# Reading a Hydrophobic Helix: A Nanobody Against Polyhydroxyalkanoic Acid Synthase

A phenylalanine on a helix of polyhydroxyalkanoic acid synthase is the most distinctive feature of this site. Two leucines follow it directly, and two methionines lie further along the same helix, so the binder faces a largely greasy surface. Arginines, a tyrosine and a small alanine-glycine loop border it. The target, which may be one domain of the full enzyme, and the starting nanobody are given here.

Target sequence: MSSIDIRHDHSRTPAQARAAIEDAARKLTDRYGIASHWEGDTLRIARAGVDGAINLLPQQVQVTAELGFLLSAMQPMVESEIRRLLAEKLA

Starting nanobody sequence: EVQLVESGGGLVQAGGSLRLSCAASGSIPSYDILGWYRQAPGKQRVVVASILLDDLTGYSNSVKGRFTISRDNAKNTVYLQMNSLKPEDTAVYYCWLFGPSGNLYWGQGTQVTVSS

This is the structural model for those sequences.
């Protein structure tokens, strides 16, 4: 069982942050088949072997994820990709 | 319906190398992740390595730097090159094939025994 919890501060408006996250989610769906849906200010993210969430906070985005047994070896690379994308999209 | 067949296991001295192969045949389903896990006698299963169809890879800390996972999509085959083998690597190695809808298949395994 592998778990990820990353917090990224930003200076975007809530609407700008939400739009950036929606764009990222769309690309994840197209590329990796990852389903997503909003529950208030939380975007739930799922596919087989992955259960995640992106929480929109006032000046911060928090990404959490749990990777199933078979995907646990991917955690360092997934964390690195998440941090890179957050820095790029929410600089 | 889909069959996964592992090969390349055997007995090897510590410090040696082995190359495992796993070929999928039959009615091959949609998949996007391939990998290996191992199970030593009396131990829980542990993941060894995984690879996405776009060549992103992941390794457990115990094998990183010593093992390399690779694939040949045209042959629906995944490989595991195992270098610098240790007695702790002794286990049955299983390949697996995993799709985004949760379809999961694995083979019967191949034994790797590393003598000291």
């Amino acid at each position: 069982m592998s778990s990820i919890d990353i917090r990224h501060d930003h200076s975007r408006t809530p609407a700008q942050a939400r739009a950036a996250i929606e764009d990222a989610a769309r690309k994840l769906t197209d590329r990796y088949g990852i389903a997503s849906h909003w529950e208030g200010d939380t975007l739930r993210i799922a596919r087989a072997g992955v259960d995640g969430a992106i929480n929109l906070l006032p000046q911060q985005v928090q990404v959490t994820a749990e990777l199933g047994f078979l995907l646990s070896a991917m955690q360092p690379m997934v964390e690195s990709e998440i941090r890179r994308l957050l820095a790029e999209k929410l600089a | 319906e889909v069959q996964l067949v592992e090969s390349g296991g055997g007995l090897v001295q510590a410090g040696g190398s082995l190359r495992l192969s796993c070929a999928a045949s039959g009615s091959i389903p949609s998949y996007d992740i391939l990998g290996w896990y191992r199970q030593a006698p009396g131990k829980q299963r542990v993941v060894v390595a995984s690879i996405l169809l776009d060549d992103l890879t992941g390794y457990s800390n115990s094998v990183k730097g010593r093992f390399t996972i690779s694939r040949d999509n045209a042959k629906n085959t995944v490989y595991l090159q195992m270098n610098s083998l240790k007695p702790e690597d002794t286990a049955v190695y299983y390949c697996w094939l995993f799709g985004p809808s949760g379809n999961l298949y694995w083979g019967q395994g191949t034994q790797v025994t590393v003598s000291s």

Numbering runs sequentially along each chain and follows no antibody scheme. All the structures and verdicts below were computed; nothing was measured.

The phenylalanine is the target's F69, followed by L70, L71, M74 and M77. In the starting model, the binder's framework residues R45 and V47 covered F69, while its CDR2 residues S50, L52 and L56 lay along the methionines. CDR1 supplied I33 against L71 and D32 in a salt bridge with the target's R47. Another acid, D54 in CDR2, paired with the target's R31. CDR3 placed W96 and L104 on L70, and F98 and P100 by A48.

## I33A

This change shortened a CDR1 isoleucine to alanine. The mutant was a poorer predicted binder than the parent sequence, which was therefore kept. I33 had packed on the target's L71, whereas A33 could not be placed with confidence. Alanine is also apolar but much smaller, so lost hydrophobic surface is a likely reason.

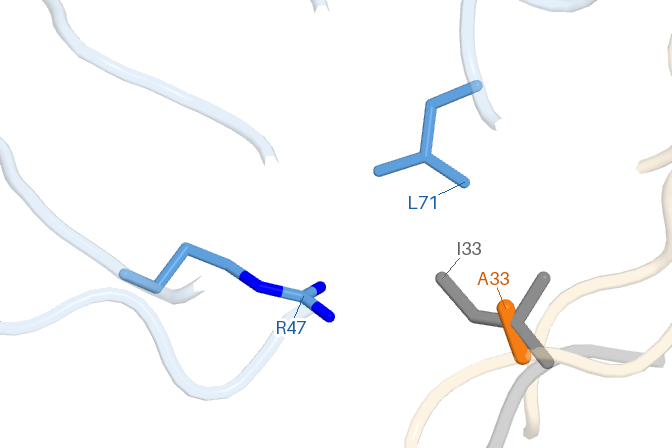
I33A in CDR1, with the old side chain in gray, the new one in orange and the target's R47 and L71 in blue. Here and below, any dashes link polar atoms that lie close in one sampled model; the discussion ignores those that don't recur across predictions.

## S101G

Here a CDR3 serine became glycine. The mutant was an equivalent predicted binder, with no meaningful difference from the parent sequence, and the change was not carried forward. S101 had only grazed the target's A48, and G101 did the same. A side chain that contributes so little can probably be removed at little cost.

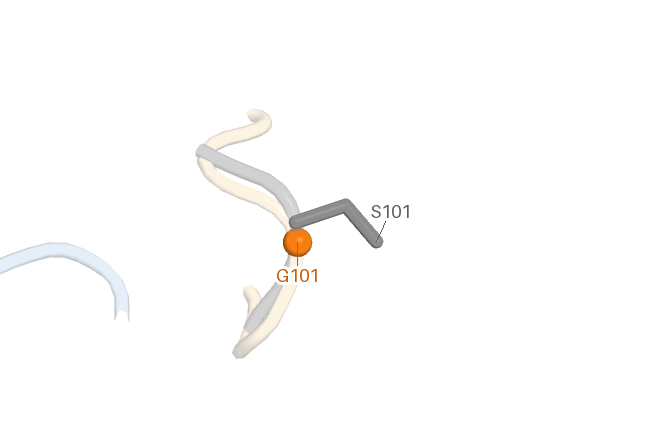
S101G in CDR3, where no target residue is close enough to be drawn.

## G58M

At position 58 in CDR2, glycine was replaced by methionine. The mutant was a poorer predicted binder, and the parent sequence stood. G58 had made only slight contact with the target's A73 and M74. The new side chain had no reliable modelled position, but its bulk may have been hard to fit where glycine had left room.

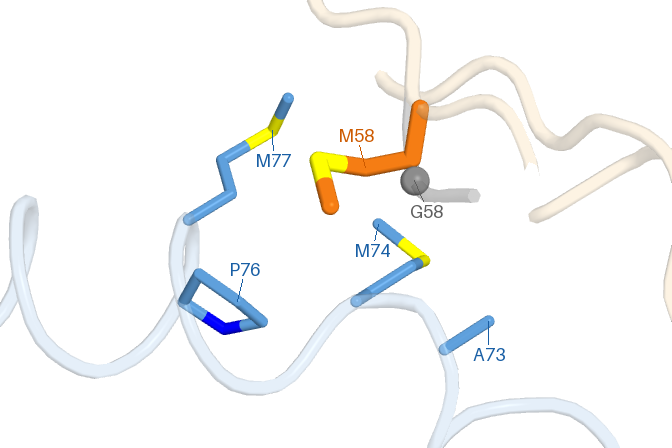
G58M in CDR2, beside the target's A73, M74, P76 and M77.

## S50M/G58I

Two CDR2 residues changed together, serine to methionine and glycine to isoleucine. Against the parent sequence, which was retained, this was a poorer predicted binder. S50 had packed on the target's M74, with G58 lightly touching A73 and M74. Neither replacement was placed confidently. Both are larger, so crowding is plausible, but the pair does not show which change did the harm.

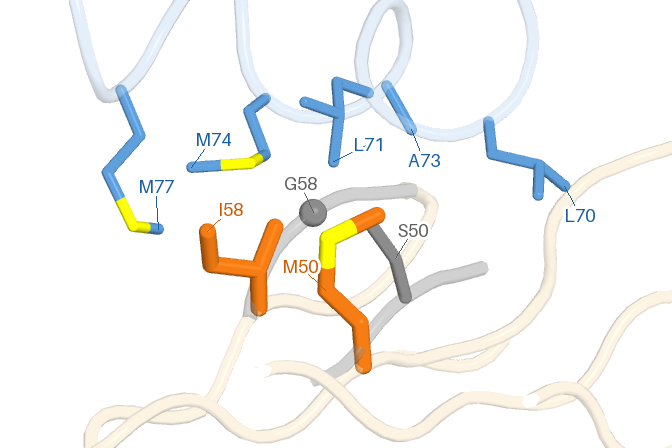
S50M and G58I in CDR2, with the target's L70, L71, A73, M74 and M77.

## F98L/P100L

Both changes fell in CDR3, putting leucine in place of a phenylalanine and a proline. The result was a poorer predicted binder, so neither was adopted. F98 had packed on the target's A48 and G49, and the backbone of P100 had hydrogen-bonded with that of A48. The modelled contacts of the two leucines were too uncertain to interpret. Loss of the aromatic ring may have mattered, though the two effects cannot be separated.

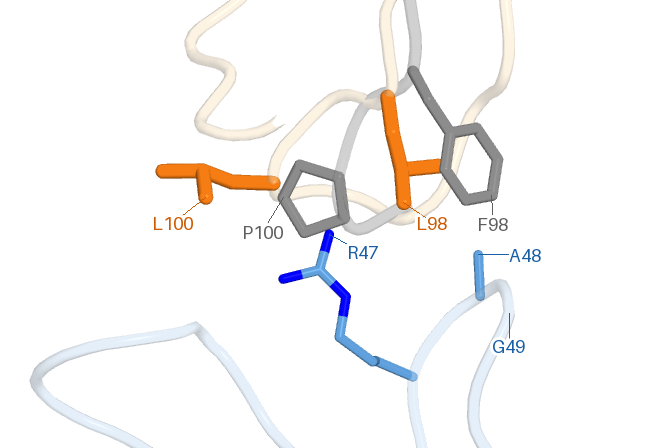
F98L and P100L in CDR3, near the target's R47, A48 and G49.

## S50W/Y59W

Two tryptophans entered CDR2, replacing a serine and a tyrosine. The mutant was a poorer predicted binder, leaving the parent sequence in place. S50 had rested on the target's M74, while Y59 had made a backbone-to-backbone hydrogen bond with A73. No dependable arrangement emerged for either tryptophan. The large increase in size at position 50 may have been unwelcome, but the double change cannot assign the loss.

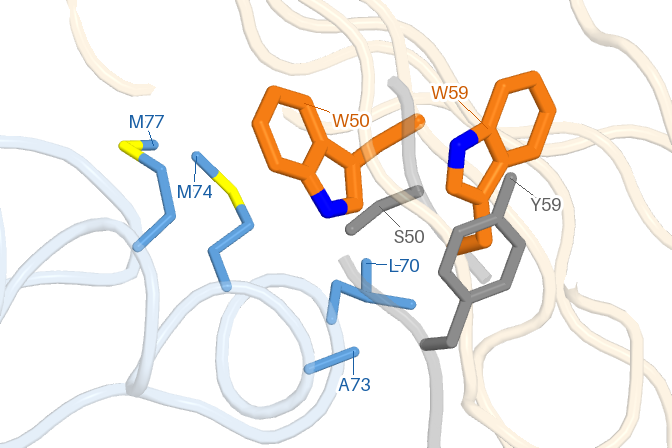
S50W and Y59W in CDR2, with the target's L70, A73, M74 and M77.

## L52I/G58L

In CDR2, leucine 52 became isoleucine and glycine 58 became leucine. Once more the mutant was a poorer predicted binder, and the parent sequence was kept. L52 had packed on the target's Y32 and M74, and G58 had skimmed A73 and M74. The new contacts were not resolved with confidence. Since isoleucine is about as large and greasy as leucine, the added bulk at 58 is the likelier problem, though this remains an inference.

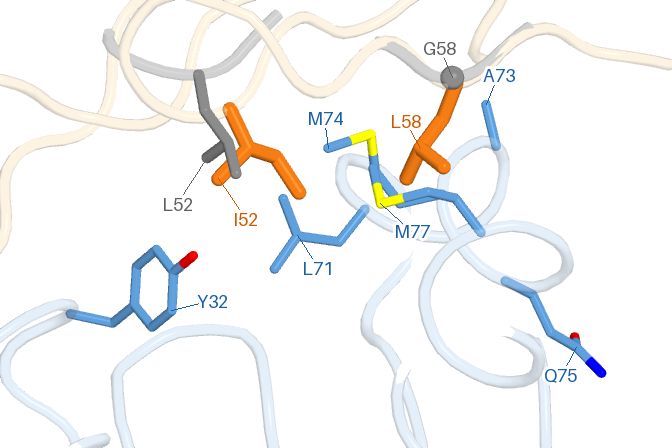
L52I and G58L laid onto the earlier design's pose, with the target's Y32, L71, A73, M74, Q75 and M77.

## D32Y/I33Q

These neighboring CDR1 changes replaced an aspartate with tyrosine and an isoleucine with glutamine. The mutant was a much poorer predicted binder and was set aside. D32 had formed a salt bridge with the target's R47, and I33 had packed on L71. Neither new residue had a trustworthy placement. Tyrosine lacks aspartate's negative charge and glutamine is polar, so both swaps suit those partners less well; their separate shares are unknown.

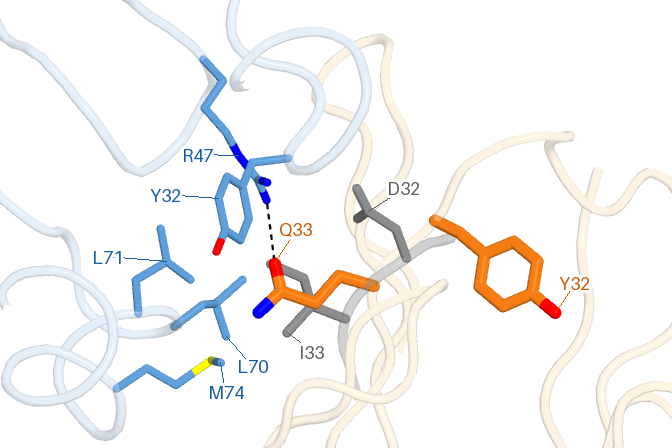
D32Y and I33Q in CDR1, facing the target's Y32, R47, L70, L71 and M74.

## G58Y

Glycine 58 in CDR2 was changed to tyrosine. This mutant was a poorer predicted binder, and the parent sequence carried on unchanged. The glycine had brushed the target's A73 and M74; the tyrosine's position was uncertain. As with methionine here, a large side chain may simply have been too much, and an aromatic ring did not compensate.

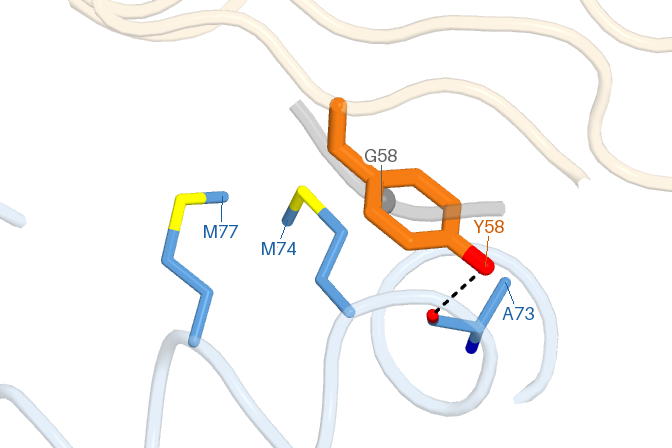
G58Y in CDR2, beside the target's A73, M74 and M77.

## G58L/W96I

One change put leucine at position 58 in CDR2, and the other replaced a CDR3 tryptophan with isoleucine. Together they gave a poorer predicted binder, so the parent sequence remained. W96 had packed on the target's L70, while G58 had touched A73 and M74 only lightly. The model left both new contacts unsettled. Isoleucine is apolar but smaller than tryptophan, which may have cost surface, yet G58L could equally account for the loss.

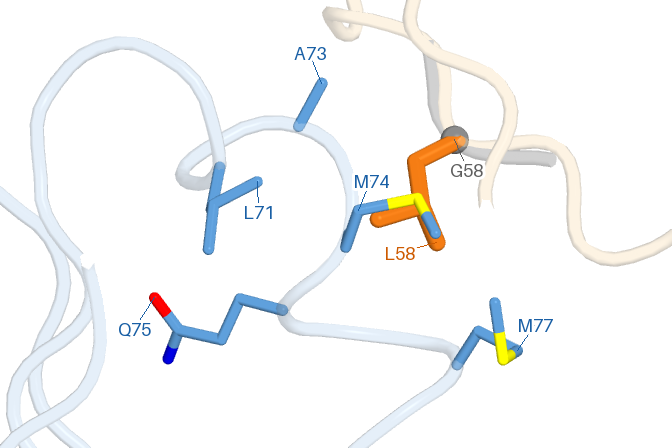
G58L laid onto the earlier design's pose, with the target's L71, A73, M74, Q75 and M77.

## L52P/G58L

Proline replaced leucine 52, again alongside leucine at 58, both in CDR2. The mutant was a much poorer predicted binder, and neither change was kept. L52 had lain against the target's Y32 and M74, and G58 near A73 and M74; the replacements had no clear modelled contacts. With G58L also present, isoleucine at 52 had been less damaging, so proline itself appears costly. Its rigid ring probably suits this loop position badly.

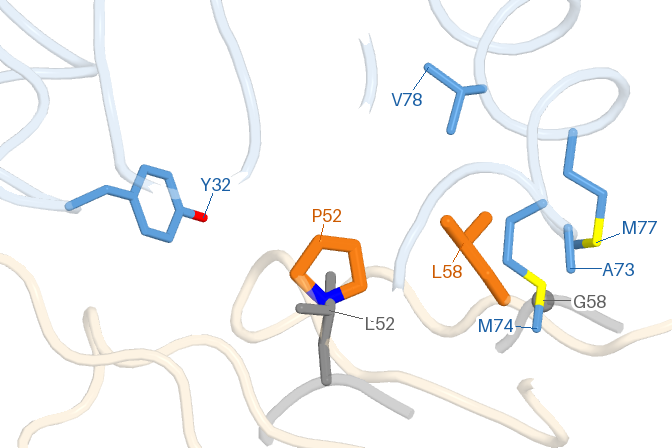
L52P and G58L in CDR2, with the target's Y32, A73, M74, M77 and V78.

## L56F/P100L

A CDR2 leucine became phenylalanine, and a CDR3 proline became leucine. The mutant was a better predicted binder and became the new parent sequence. L56 had packed on the target's M77 alone, whereas F56 reached M74, M77, V78 and E81. Nearby, the binder's Y37 gained contact with L70, and W96 with L71.

There were losses too: L100 made no lasting contact, and the backbone hydrogen bonds of P100 with A48 and Y59 with A73 disappeared. The larger aromatic ring offers a plausible explanation for the gain, but the contribution of P100L was not isolated.

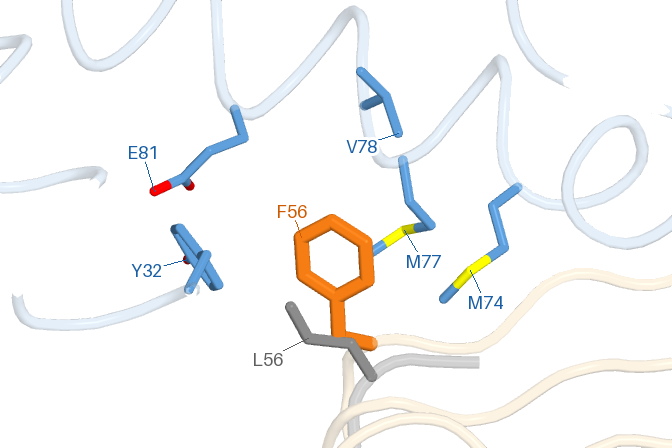
L56F in CDR2, among the target's Y32, M74, M77, V78 and E81.

## G58V/G102W

Two glycines were replaced, one in CDR2 by valine and one in CDR3 by tryptophan. Compared with the new parent sequence, the mutant was a much poorer predicted binder and was dropped. G58 had lightly touched the target's A73 and M74, and G102 had done likewise with A48. Neither new side chain was confidently positioned. Added bulk at both sites may be to blame, in unknown proportions.

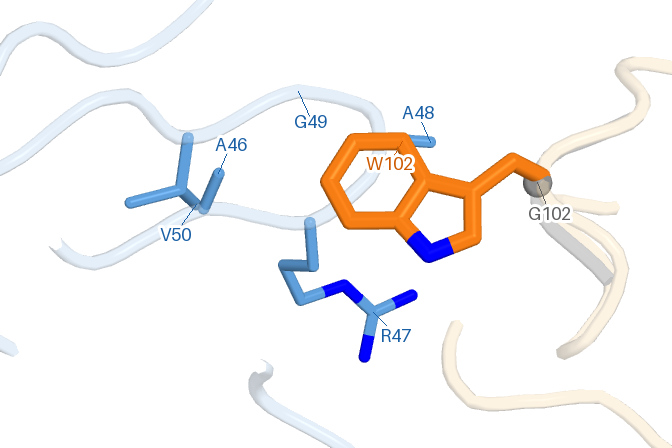
G102W laid onto the earlier design's pose, with the target's A46, R47, A48, G49 and V50.

## F98L

This time phenylalanine 98 in CDR3 changed to leucine on its own, in a parent sequence already carrying F56 and L100. The mutant was a better predicted binder and became the parent sequence. F98 had packed on the target's A48, L70 and L71; L98 kept only A48. Meanwhile, in CDR2, L53 gained contact with R31 and F56 with Y32.

The smaller side chain may have allowed a better overall fit, but the contacts do not show how a CDR3 change produced gains in CDR2. The same substitution had belonged to a poorer pair when position 56 was still leucine, so its value seems to depend on context.

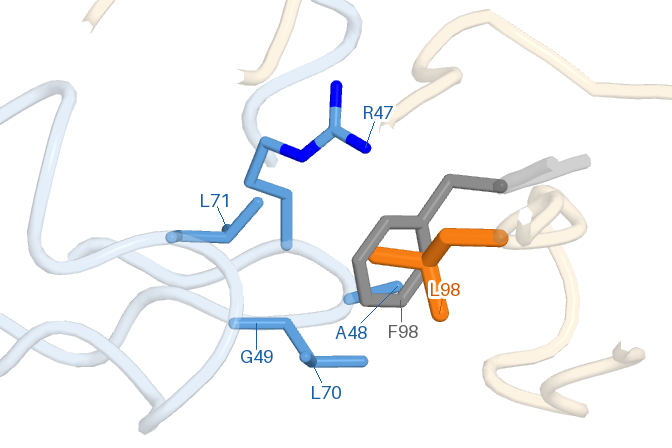
F98L in CDR3, with the target's R47, A48, G49, L70 and L71.

## I33R/S50N

Isoleucine 33 in CDR1 became arginine, and serine 50 in CDR2 became asparagine. The outcome was a much poorer predicted binder, and the parent sequence was retained. I33 had packed on the target's R47 and L71, and S50 on M74. The replacements could not be located reliably. Arginine at 33 would bring positive charge toward the positively charged R47, a probable penalty, although S50N may also have contributed.

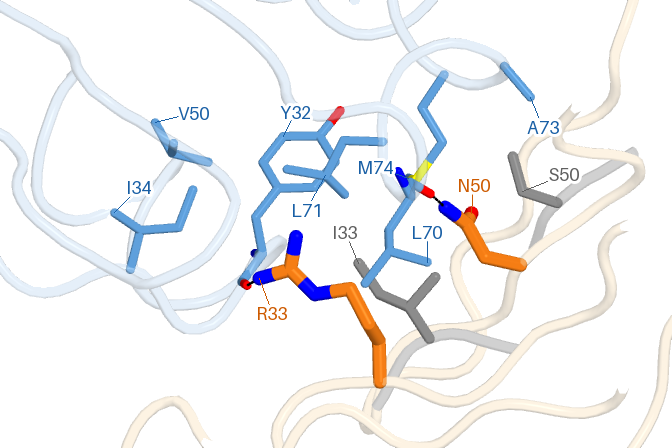
I33R and S50N, with the target's Y32, I34, V50, L70, L71, A73 and M74.

## Y31L/G102N

Tyrosine 31 in CDR1 became leucine, and glycine 102 in CDR3 became asparagine. The pair made a better predicted binder, and both changes were carried forward. Y31 had made no steady contact, whereas L31 packed on the target's Y32 and its backbone hydrogen-bonded to R47. N102 packed on A48, which G102 had only skimmed, and the binder's L53 added contact with Y32.

In exchange, D32 lost its salt bridge with R47 and Y37 its contact with L70. Leucine's apolar side chain plausibly suits the face of Y32, but the pair does not divide the credit.

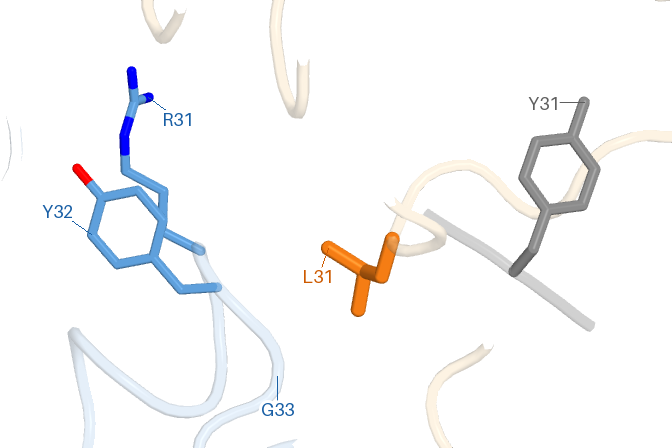
Y31L in CDR1, with the old binder laid onto the new pose and the target's R31, Y32 and G33 shown.

## G58M, in the new parent sequence

Methionine again replaced glycine 58 in CDR2, now in the improved background. The mutant was a much poorer predicted binder, so glycine stayed. Here the contacts were clearer: M58 packed on the target's M74 and M77, but F56 lost Y32, V78 and E81. The added bulk probably displaced the phenylalanine, costing more than it gave.

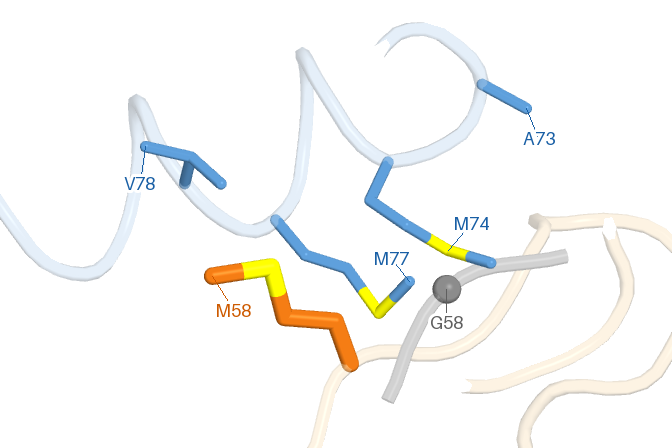
G58M in CDR2, with the target's A73, M74, M77 and V78.

## The final design

The best design carried Y31L, L56F, F98L, P100L and G102N. It was a much better predicted binder than the starting nanobody, with moderate confidence in its modelled interface.

Final nanobody sequence: EVQLVESGGGLVQAGGSLRLSCAASGSIPSLDILGWYRQAPGKQRVVVASILLDDFTGYSNSVKGRFTISRDNAKNTVYLQMNSLKPEDTAVYYCWLLGLSNNLYWGQGTQVTVSS

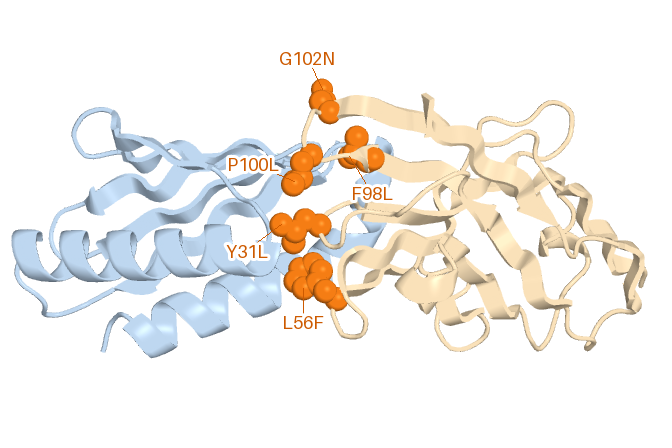
The whole final complex, with the target in pale blue, the binder in pale orange and the side chains that differ from the start as orange spheres.

## What this target wants from a binder

The predictions favor a broad apolar surface along the helix from F69 to V78. At position 56, phenylalanine is the preferred side chain, spanning Y32, M74, M77, V78 and E81, although it arrived together with P100L. Beside it, position 58 should stay glycine: methionine and tyrosine each did harm alone, and every pair that filled the site also fell short.

Position 33 favors isoleucine against L71 and R47. Alanine alone was worse, and the pairs containing glutamine or arginine were much worse. Leucine is the safest choice at 52, where proline looks especially poor. Serine at 50 and tryptophan at 96 are worth keeping, but their replacements were never tried alone.

Around A48, modest side chains fared best: leucine at 98, once F56 and L100 were present, and asparagine at 102, paired with L31. That leucine appears useful against Y32. Framework residues R45 and V47 cover F69 and, like L104 on L70, were never varied.

Charge deserves care near R31 and R47. In the final model D55, rather than D54, paired with R31, so an acid there is sensible though untested by substitution. The salt bridge from D32 to R47 was absent from the best design and seems dispensable in that setting. Above all, the predictions advise against bulk at 58, and against polar or positively charged replacements for I33.